Mutating a nanobody against a Cupriavidus AraC family regulator

The target was an AraC family transcriptional regulator from Cupriavidus.

Target sequence: MTEPPARAILYIHTVSGYCPMPLYQSDSILLEAYYFGDDSESLRLPCGSVCVGAGAILVDGIEPRQLQALRWTPDFLSFDAQGTRHRYPVSRPALVGPGQARFALL

Starting nanobody, numbered sequentially along the chain: EVQLLESGGGEVQPGGSLRLSCAASGFTVSDVRMHWYRQAPGKQREWVSTIDPSGSTRYAESVKGRFTISRDNAKNTLYLQMSSLRAEDTAVYYCARPDWRIPRAYVWGQGTLVTVKP

Computed backbone of the complex, before any changes:
């Protein structure tokens, strides 16, 4: 199978909020934080899509209450798309639209 | 490139105080979960304290109430205020952050030696 077509990566950035960078279809994201030794936190959140931008990751299809219940700041966001695990260092999650979350990309 | 530089270590009497600093470059301290670890002679490195981007702090039981982790975002610097120091606090102290390439790994500073005289 080939990589996603170039047009999926080059969406026009408009007021509609379309992602101008790689857009992935994924059923969930995994948020993880590592503290010390084996101590860690993780949370899997259902979602519909993940947009990896220049300074942020935008995730659509998030239930707002699930993100608002988060009591810790993630170190990593990962998701599976097209048989590949994608993992990014992130911080500072925020709700930025109906069912949309933004994570600062580190 | 990411760098962490600890300073402020030295010799101190029991019951004394020191403030350690960790000057960070290549990233913004307030965006990242930051840690202090220490390693006494002949022992494994042990966790001391953590501050996360929200400002929430955690401490090892052995230092709770005596040590305070903080940061100064304008100086991009992490601190560890140590009070009521004891002989068992003698160690090389390291600041650390997660290594974004390798889960559960850290980027470490050079360390700064704290010696509490008997």
């Amino acid at each position: 199978m080939t990589e996603p077509p170039a047009r999926a990566i080059l969406y026009i950035h408009t007021v509609s909020g379309y992602c101008p960078m790689p857009l992935y279809q994924s059923d969930s994201i995994l948020l993880e934080a590592y503290y010390f030794g084996d101590d860690s936190e993780s949370l899997r959140l259902p979602c519909g899509s993940v947009c990896v931008g220049a300074g942020a990751i935008l995730v659509d299809g998030i239930e707002p209450r699930q993100l608002q219940a988060l009591r810790w700041t993630p170190d990593f966001l990962s998701f599976d798309a097209q048989g590949t695990r994608h993992r990014y260092p992130v911080s500072r999650p925020a709700l930025v639209g109906p069912g949309q979350a933004r994570f600062a990309l580190l | 490139e990411v760098q962490l530089l600890e300073s402020g270590g030295g010799e101190v009497q029991p019951g004394g105080s020191l403030r350690l600093s960790c000057a960070a470059s290549g990233f913004t301290v307030s965006d990242v979960r930051m840690h202090w670890y220490r390693q006494a002679p002949g022992k494994q490195r042990e966790w001391v304290s953590t501050i996360d981007p929200s400002g929430s702090t955690r401490y090892a039981e052995s230092v709770k109430g005596r040590f305070t982790i903080s940061r100064d975002n304008a100086k991009n610097t992490l601190y560890l205020q140590m009070s009521s120091l004891r002989a068992e606090d003698t160690a090389v102290y390291y600041c650390a952050r997660p290594d974004w390439r390798i889960p559960r790994a850290y980027v470490w500073g050079q360390g700064t030696l704290v010696t509490v005289k008997p």

All structures and binding effects described here were inferred by computation rather than measured.

The first variant combined D31G, R33K, R58L and Y106F, and it underperformed the starting baseline in silico. The binder's Asp31, Arg33 and Arg58 had formed salt bridges with target Arg92, Asp75 and Asp39, respectively. The variant could not be placed reliably, but disturbing those charge pairs was a plausible cost.

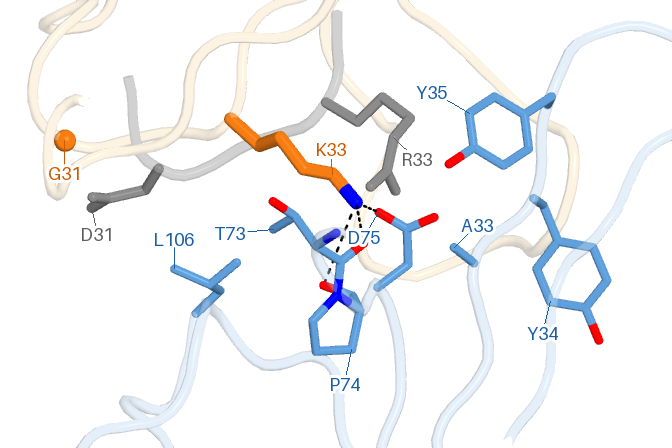
R33K and D31G near target Tyr35, Asp75 and Leu106, with old side chains gray, new ones orange and target residues blue. Dashes in these pictures mark polar contacts in a single prediction; a bond that most other predictions lack is treated as absent in the text.

With H35L and T50Q, predicted affinity was lower. Binder His35 had rested against target Tyr35, which binder Thr50 only grazed. No dependable pose emerged, though the longer glutamine may have crowded that ring.

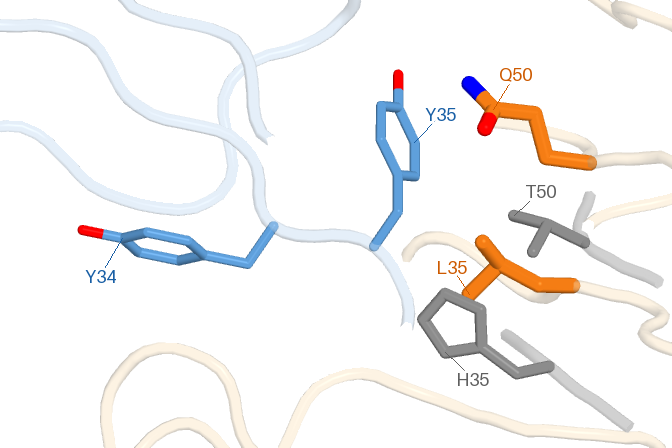
H35L and T50Q beside target Tyr34 and Tyr35.

P103A and R104F, both in CDR3, were together expected to hurt. The binder's Pro103 had leaned on target Arg87, and its Arg104 on target Tyr34. The new contacts were uncertain, but losing a rigid proline could have loosened the loop.

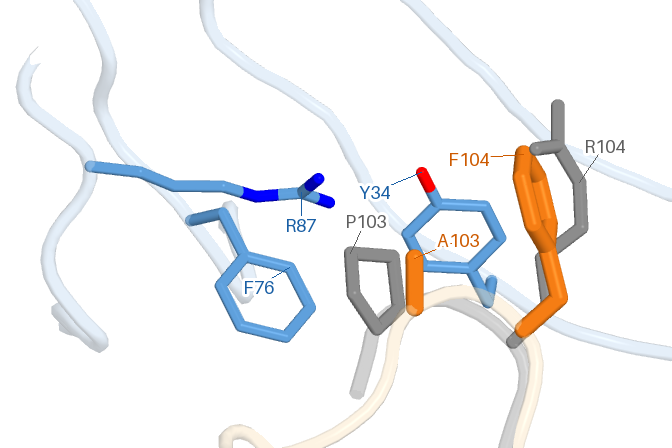
R104F and P103A near target Tyr34, Phe76 and Arg87.

A variant carrying R33D, D52Y, S54H and R104F underperformed in silico. Its position was unresolved, but it reversed the charge of the binder residue that had paired with target Asp75, probably turning attraction into repulsion.

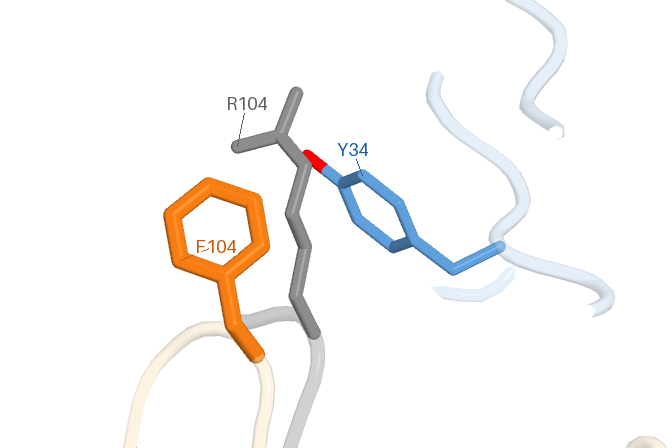
R104F beside target Tyr34, with the variant laid onto the earlier design's pose.

P53A and S54Y, in CDR2, gave higher predicted affinity and were carried into a new baseline. Binder Ser54 had only brushed target Thr73, whereas tyrosine spread across target Arg71, Trp72, Thr73 and Pro93. Binder Ala53 kept proline's contact with Thr73, added a backbone hydrogen bond to it and reached target Arg92. A broad ring covers more surface, and replacing proline frees a backbone NH, so either mutation could have contributed.

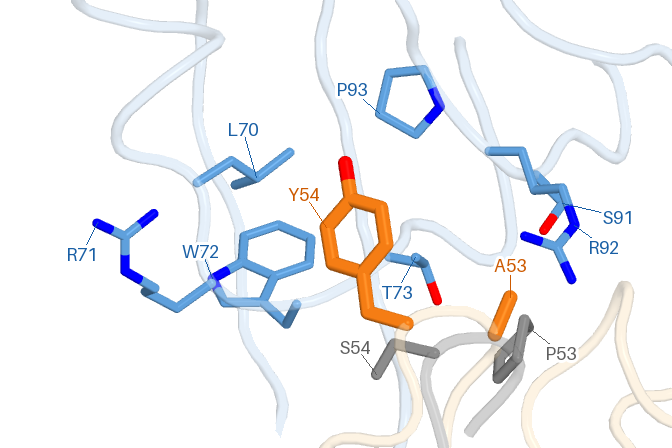
S54Y and P53A among target Arg71, Trp72, Thr73, Arg92 and Pro93.

Adding D31N and Y54R to this baseline was expected to hurt. The binder gave up both its charge pairing with target Arg92 and its newly acquired ring. Without a trustworthy pose, neither loss could be confirmed as the cause.

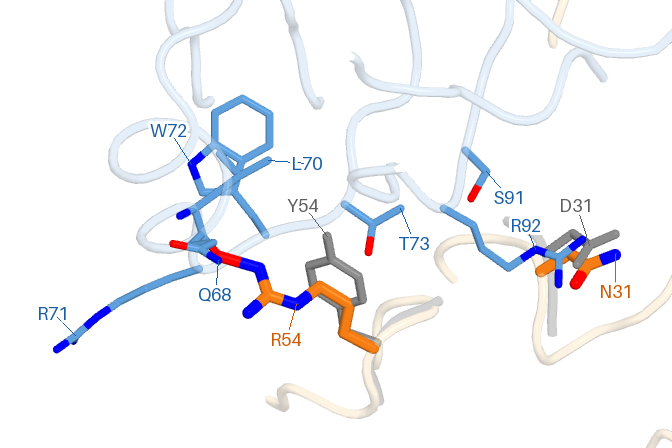
Y54R and D31N near target Arg71, Trp72, Ser91 and Arg92.

For D99N with Y106T, predicted affinity was lower, and the binding geometry was unclear. Binder Asp99 had hardly met target Phe76, while binder Tyr106 had hydrogen-bonded to the backbone of target Tyr35. Threonine was probably too short to reach that far.

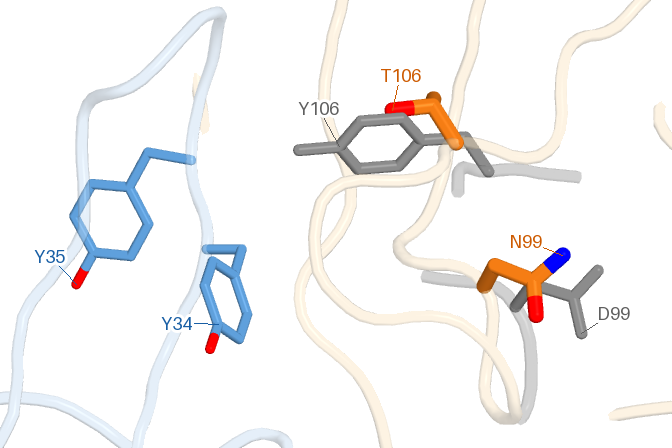
Y106T and D99N with target Tyr34 and Tyr35.

The combination of S30I, D31N, R33G and R104N underperformed badly in silico and yielded no credible complex. Binder Arg33 had engaged target Ala33, Tyr35, Thr73 and Asp75. Glycine has no side chain to do that work, which may explain part of the drop.

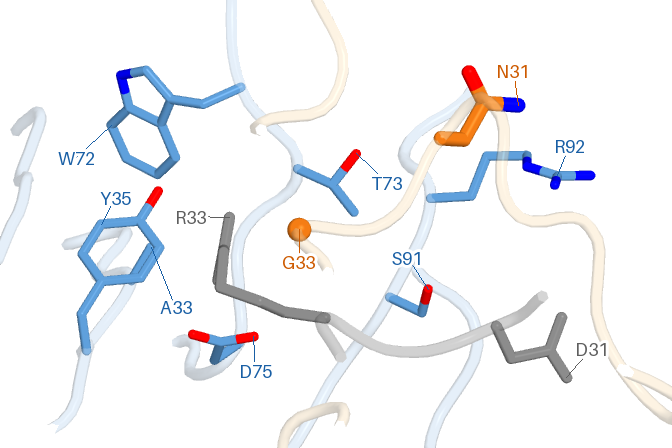
R33G and D31N near target Tyr35, Thr73, Asp75 and Arg92.

With D31N, S56R, W100Y and Y106F, predicted affinity was much higher, and this variant became the baseline. Binder Phe106 traded tyrosine's hydrogen bond for packing against target Tyr34, Tyr35 and Phe36, an aromatic stretch that plausibly suited a nonpolar ring. Binder Tyr100 kept tryptophan's contacts with target Pro89 and Leu106 and added Asp75. The binder's Asn31 held target Arg92 by a hydrogen bond in place of the salt bridge, its Arg56 settled against target Arg71, and its framework Arg45 met target Phe36. D31N and Y106F had both appeared in unsuccessful variants, so the credit belonged to the set as a whole.

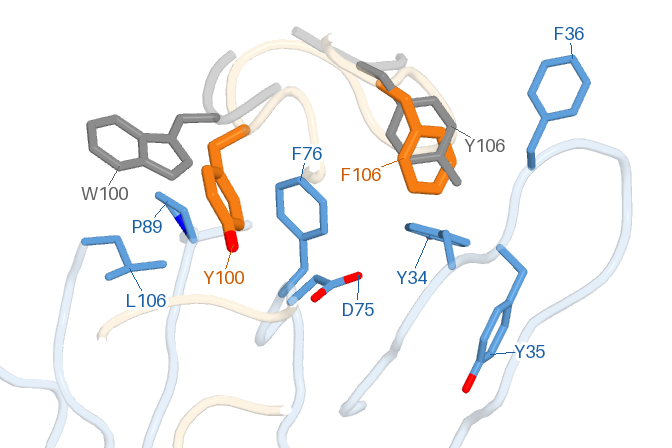
W100Y and Y106F among target Tyr34, Tyr35, Phe36, Asp75, Pro89 and Leu106.

N31T and H35Y were expected to hurt considerably. Binder Thr31 kept the backbone hydrogen bond to target Ser91 but lost the bond to Arg92. The new tyrosine bonded to the backbone of target Tyr34, yet target Tyr35 lost its hydrogen bond with binder Arg33 and its packing with binder Trp47. The larger ring may have made its contact at its neighbours' expense.

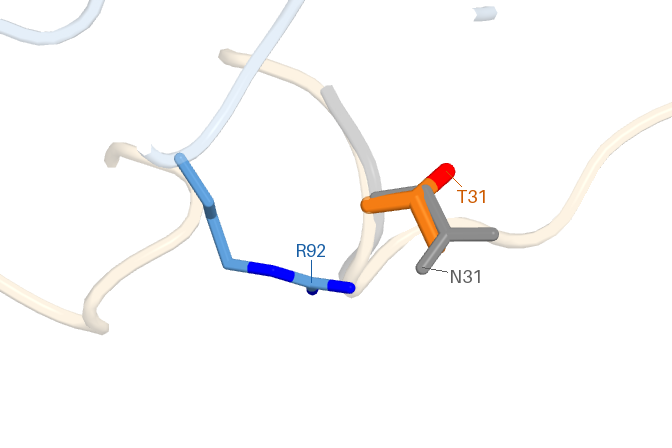
N31T beside target Arg92.

Together, N31M, R33L, D52E and P103I gave far lower predicted affinity. The variant had no well-defined placement, but nonpolar side chains at binder positions 31 and 33 could not have reproduced the polar links to target Arg92 and Asp75.

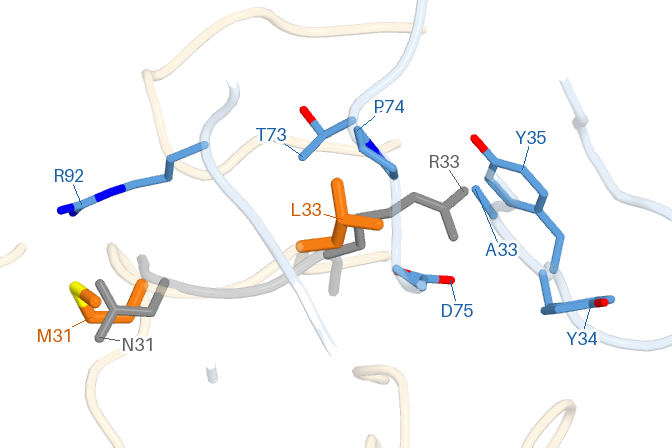
R33L and N31M near target Tyr34, Tyr35, Asp75 and Arg92.

The R33T and R56E variant underperformed by a wide margin in silico. Binder Thr33 merely skimmed target Thr73 and Asp75, without arginine's salt bridge or its hydrogen bonds to target Tyr34 and Tyr35. Binder Glu56 might have seemed a natural partner for target Arg71, but that contact disappeared too.

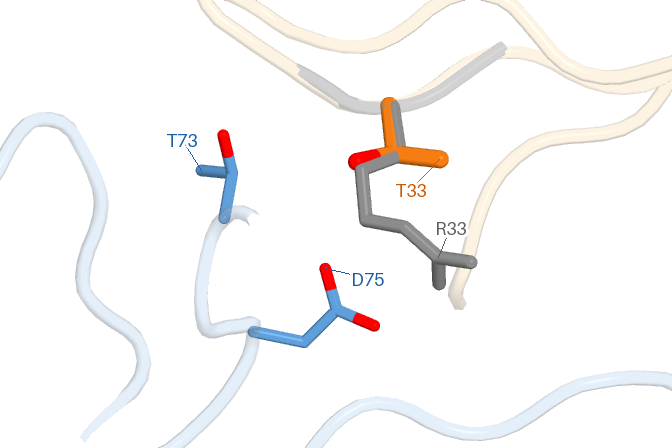
R33T near target Thr73 and Asp75, with the old binder laid onto the new pose.

Pairing R33A with Y100D was expected to hurt severely. Both original binder residues had contacted target Asp75. The pose was uncertain, but removing that aspartate's positive partner while placing a negative charge nearby was probably unfavorable.

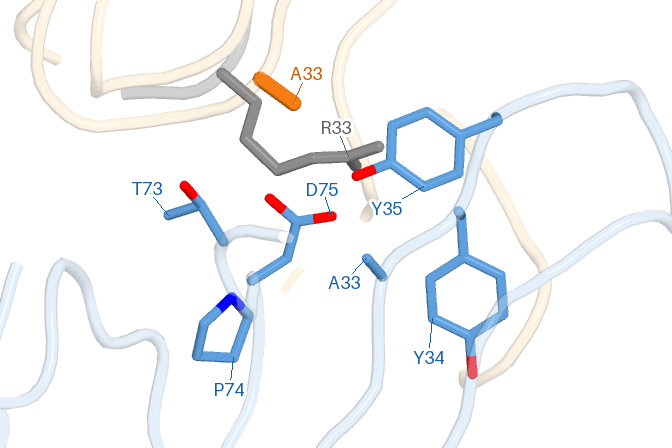
R33A near target Tyr34, Tyr35, Thr73 and Asp75.

After S30G, Y54Q, R58K and I102V, predicted affinity was much lower. The binder's Gly30 kept its backbone bond to target Arg92, its Lys58 kept a salt bridge to target Glu41, and its Val102 grazed target Phe76. Binder Gln54 still bonded to the backbone of target Pro93 but lost tyrosine's packing against Thr73, Arg92 and Pro93. Target Tyr35 also lost its hydrogen bonds from binder positions 33 and 58. The surviving polar contacts apparently could not make up for these losses.

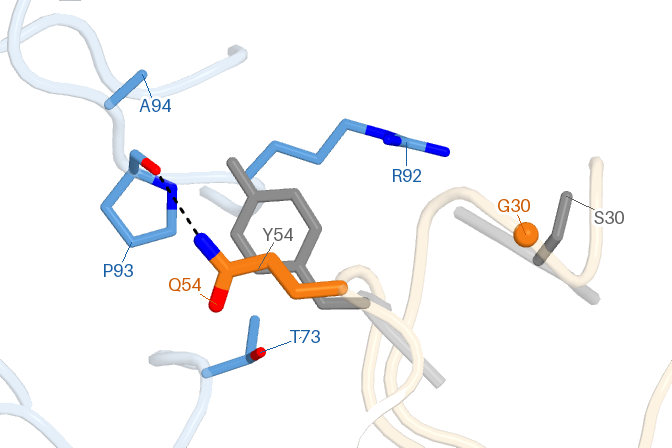
Y54Q and S30G beside target Thr73, Arg92, Pro93 and Ala94.

R33F with A53E underperformed heavily in silico, leaving the binding mode in doubt. Phenylalanine could not replace the salt bridge to target Asp75, and glutamate may have been too bulky where the binder's backbone had bonded to target Thr73.

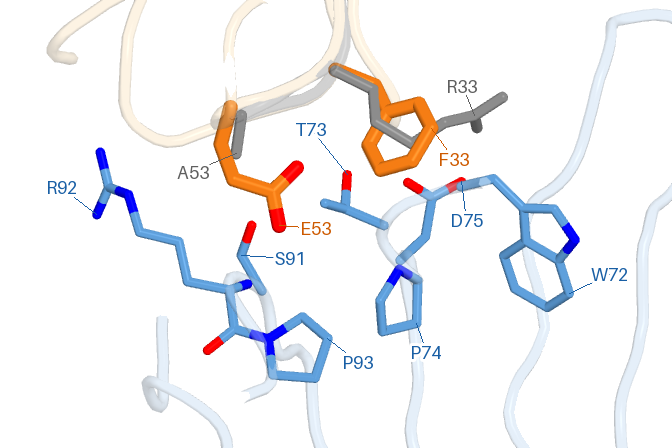
R33F and A53E near target Thr73, Asp75 and Arg92, with the variant laid onto the earlier design's pose.

As a group, V32F, D52A, Y54F and R104K were expected to hurt greatly. Binder Val32 had touched target Leu106, and binder Asp52 target Thr73. Crowding at the former and lost packing at the latter were possible, but with no reliable structure, the contacts did not explain the result.

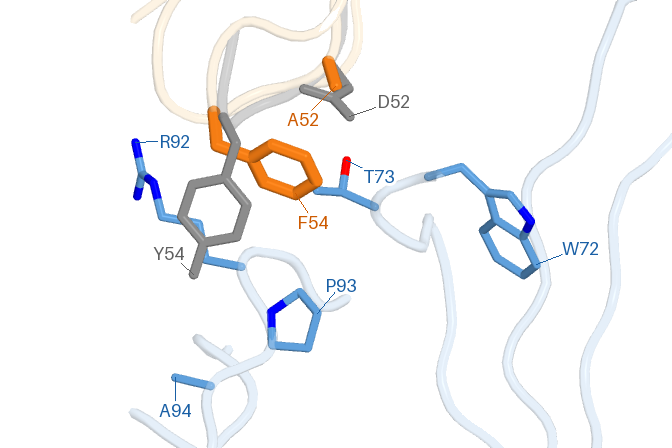
Y54F and D52A near target Thr73, Arg92 and Pro93, with the variant laid onto the earlier design's pose.

Y54W and R104L left predicted affinity about the same, and the baseline was retained. Binder Trp54 lost the hydrogen bond to target Pro93 but extended its packing to target Leu70 and Trp72, while binder Arg56 lost its packing against target Arg71. These changes may have cancelled out. Binder Leu104 lay against target Tyr34 as arginine had, suggesting that charge was not essential there.

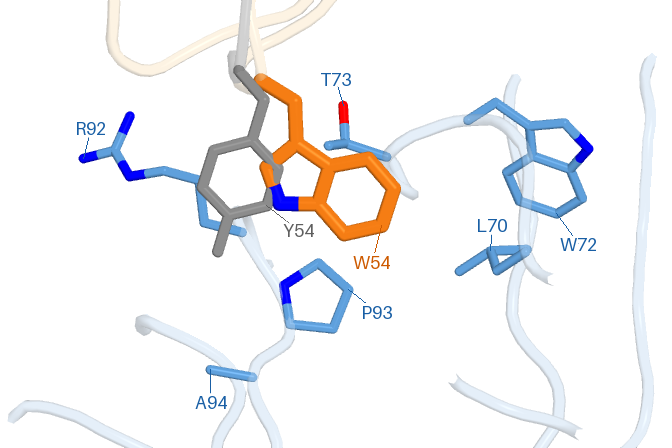
Y54W among target Leu70, Trp72, Thr73, Arg92 and Pro93.

The best design overall carried D31N, P53A, S54Y, S56R, W100Y and Y106F. It far outperformed the starting nanobody in silico, with a confidently predicted interface.

Final sequence: EVQLLESGGGEVQPGGSLRLSCAASGFTVSNVRMHWYRQAPGKQREWVSTIDAYGRTRYAESVKGRFTISRDNAKNTLYLQMSSLRAEDTAVYYCARPDYRIPRAFVWGQGTLVTVKP

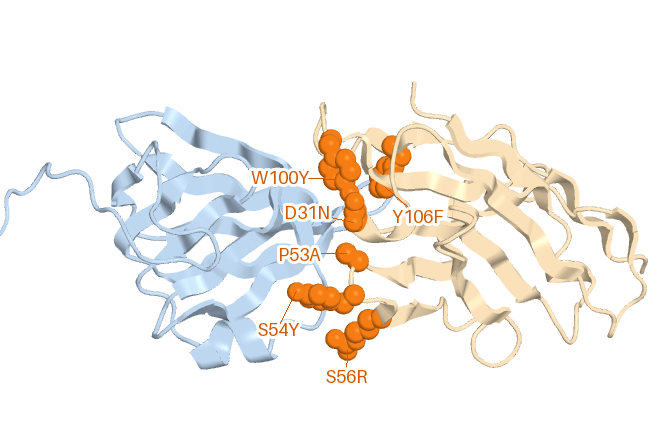
The final complex, with the target pale blue, the binder pale orange and side chains that differ from the start as orange spheres.

The predictions favored a polar anchor surrounded by aromatic packing. The apparent anchor was binder Arg33, which paired with target Asp75 and hydrogen-bonded to target Tyr34 and Tyr35. Every variant that replaced it did worse, even with lysine, although it was never mutated alone.

At binder position 54, the models favored a large ring, tyrosine or tryptophan, over target Thr73, Arg92 and Pro93, with a small alanine at 53. They also favored binder Tyr100 against target Pro89 and Leu106, and binder Phe106 against target Tyr34 to Phe36, supported by the binder's His35 and framework Tyr37, Arg45, Trp47 and Trp108. The binder's Asn31, Arg56 and Arg58 suited target Arg92, Arg71 and Glu41, respectively.

Because mutations came in groups, these preferences remained inferences. On that evidence, the changes to avoid in the binder were replacing Arg33, putting acidic residues near target Asp75, removing the ring at 54 or 106, and crowding the residues around target Tyr35.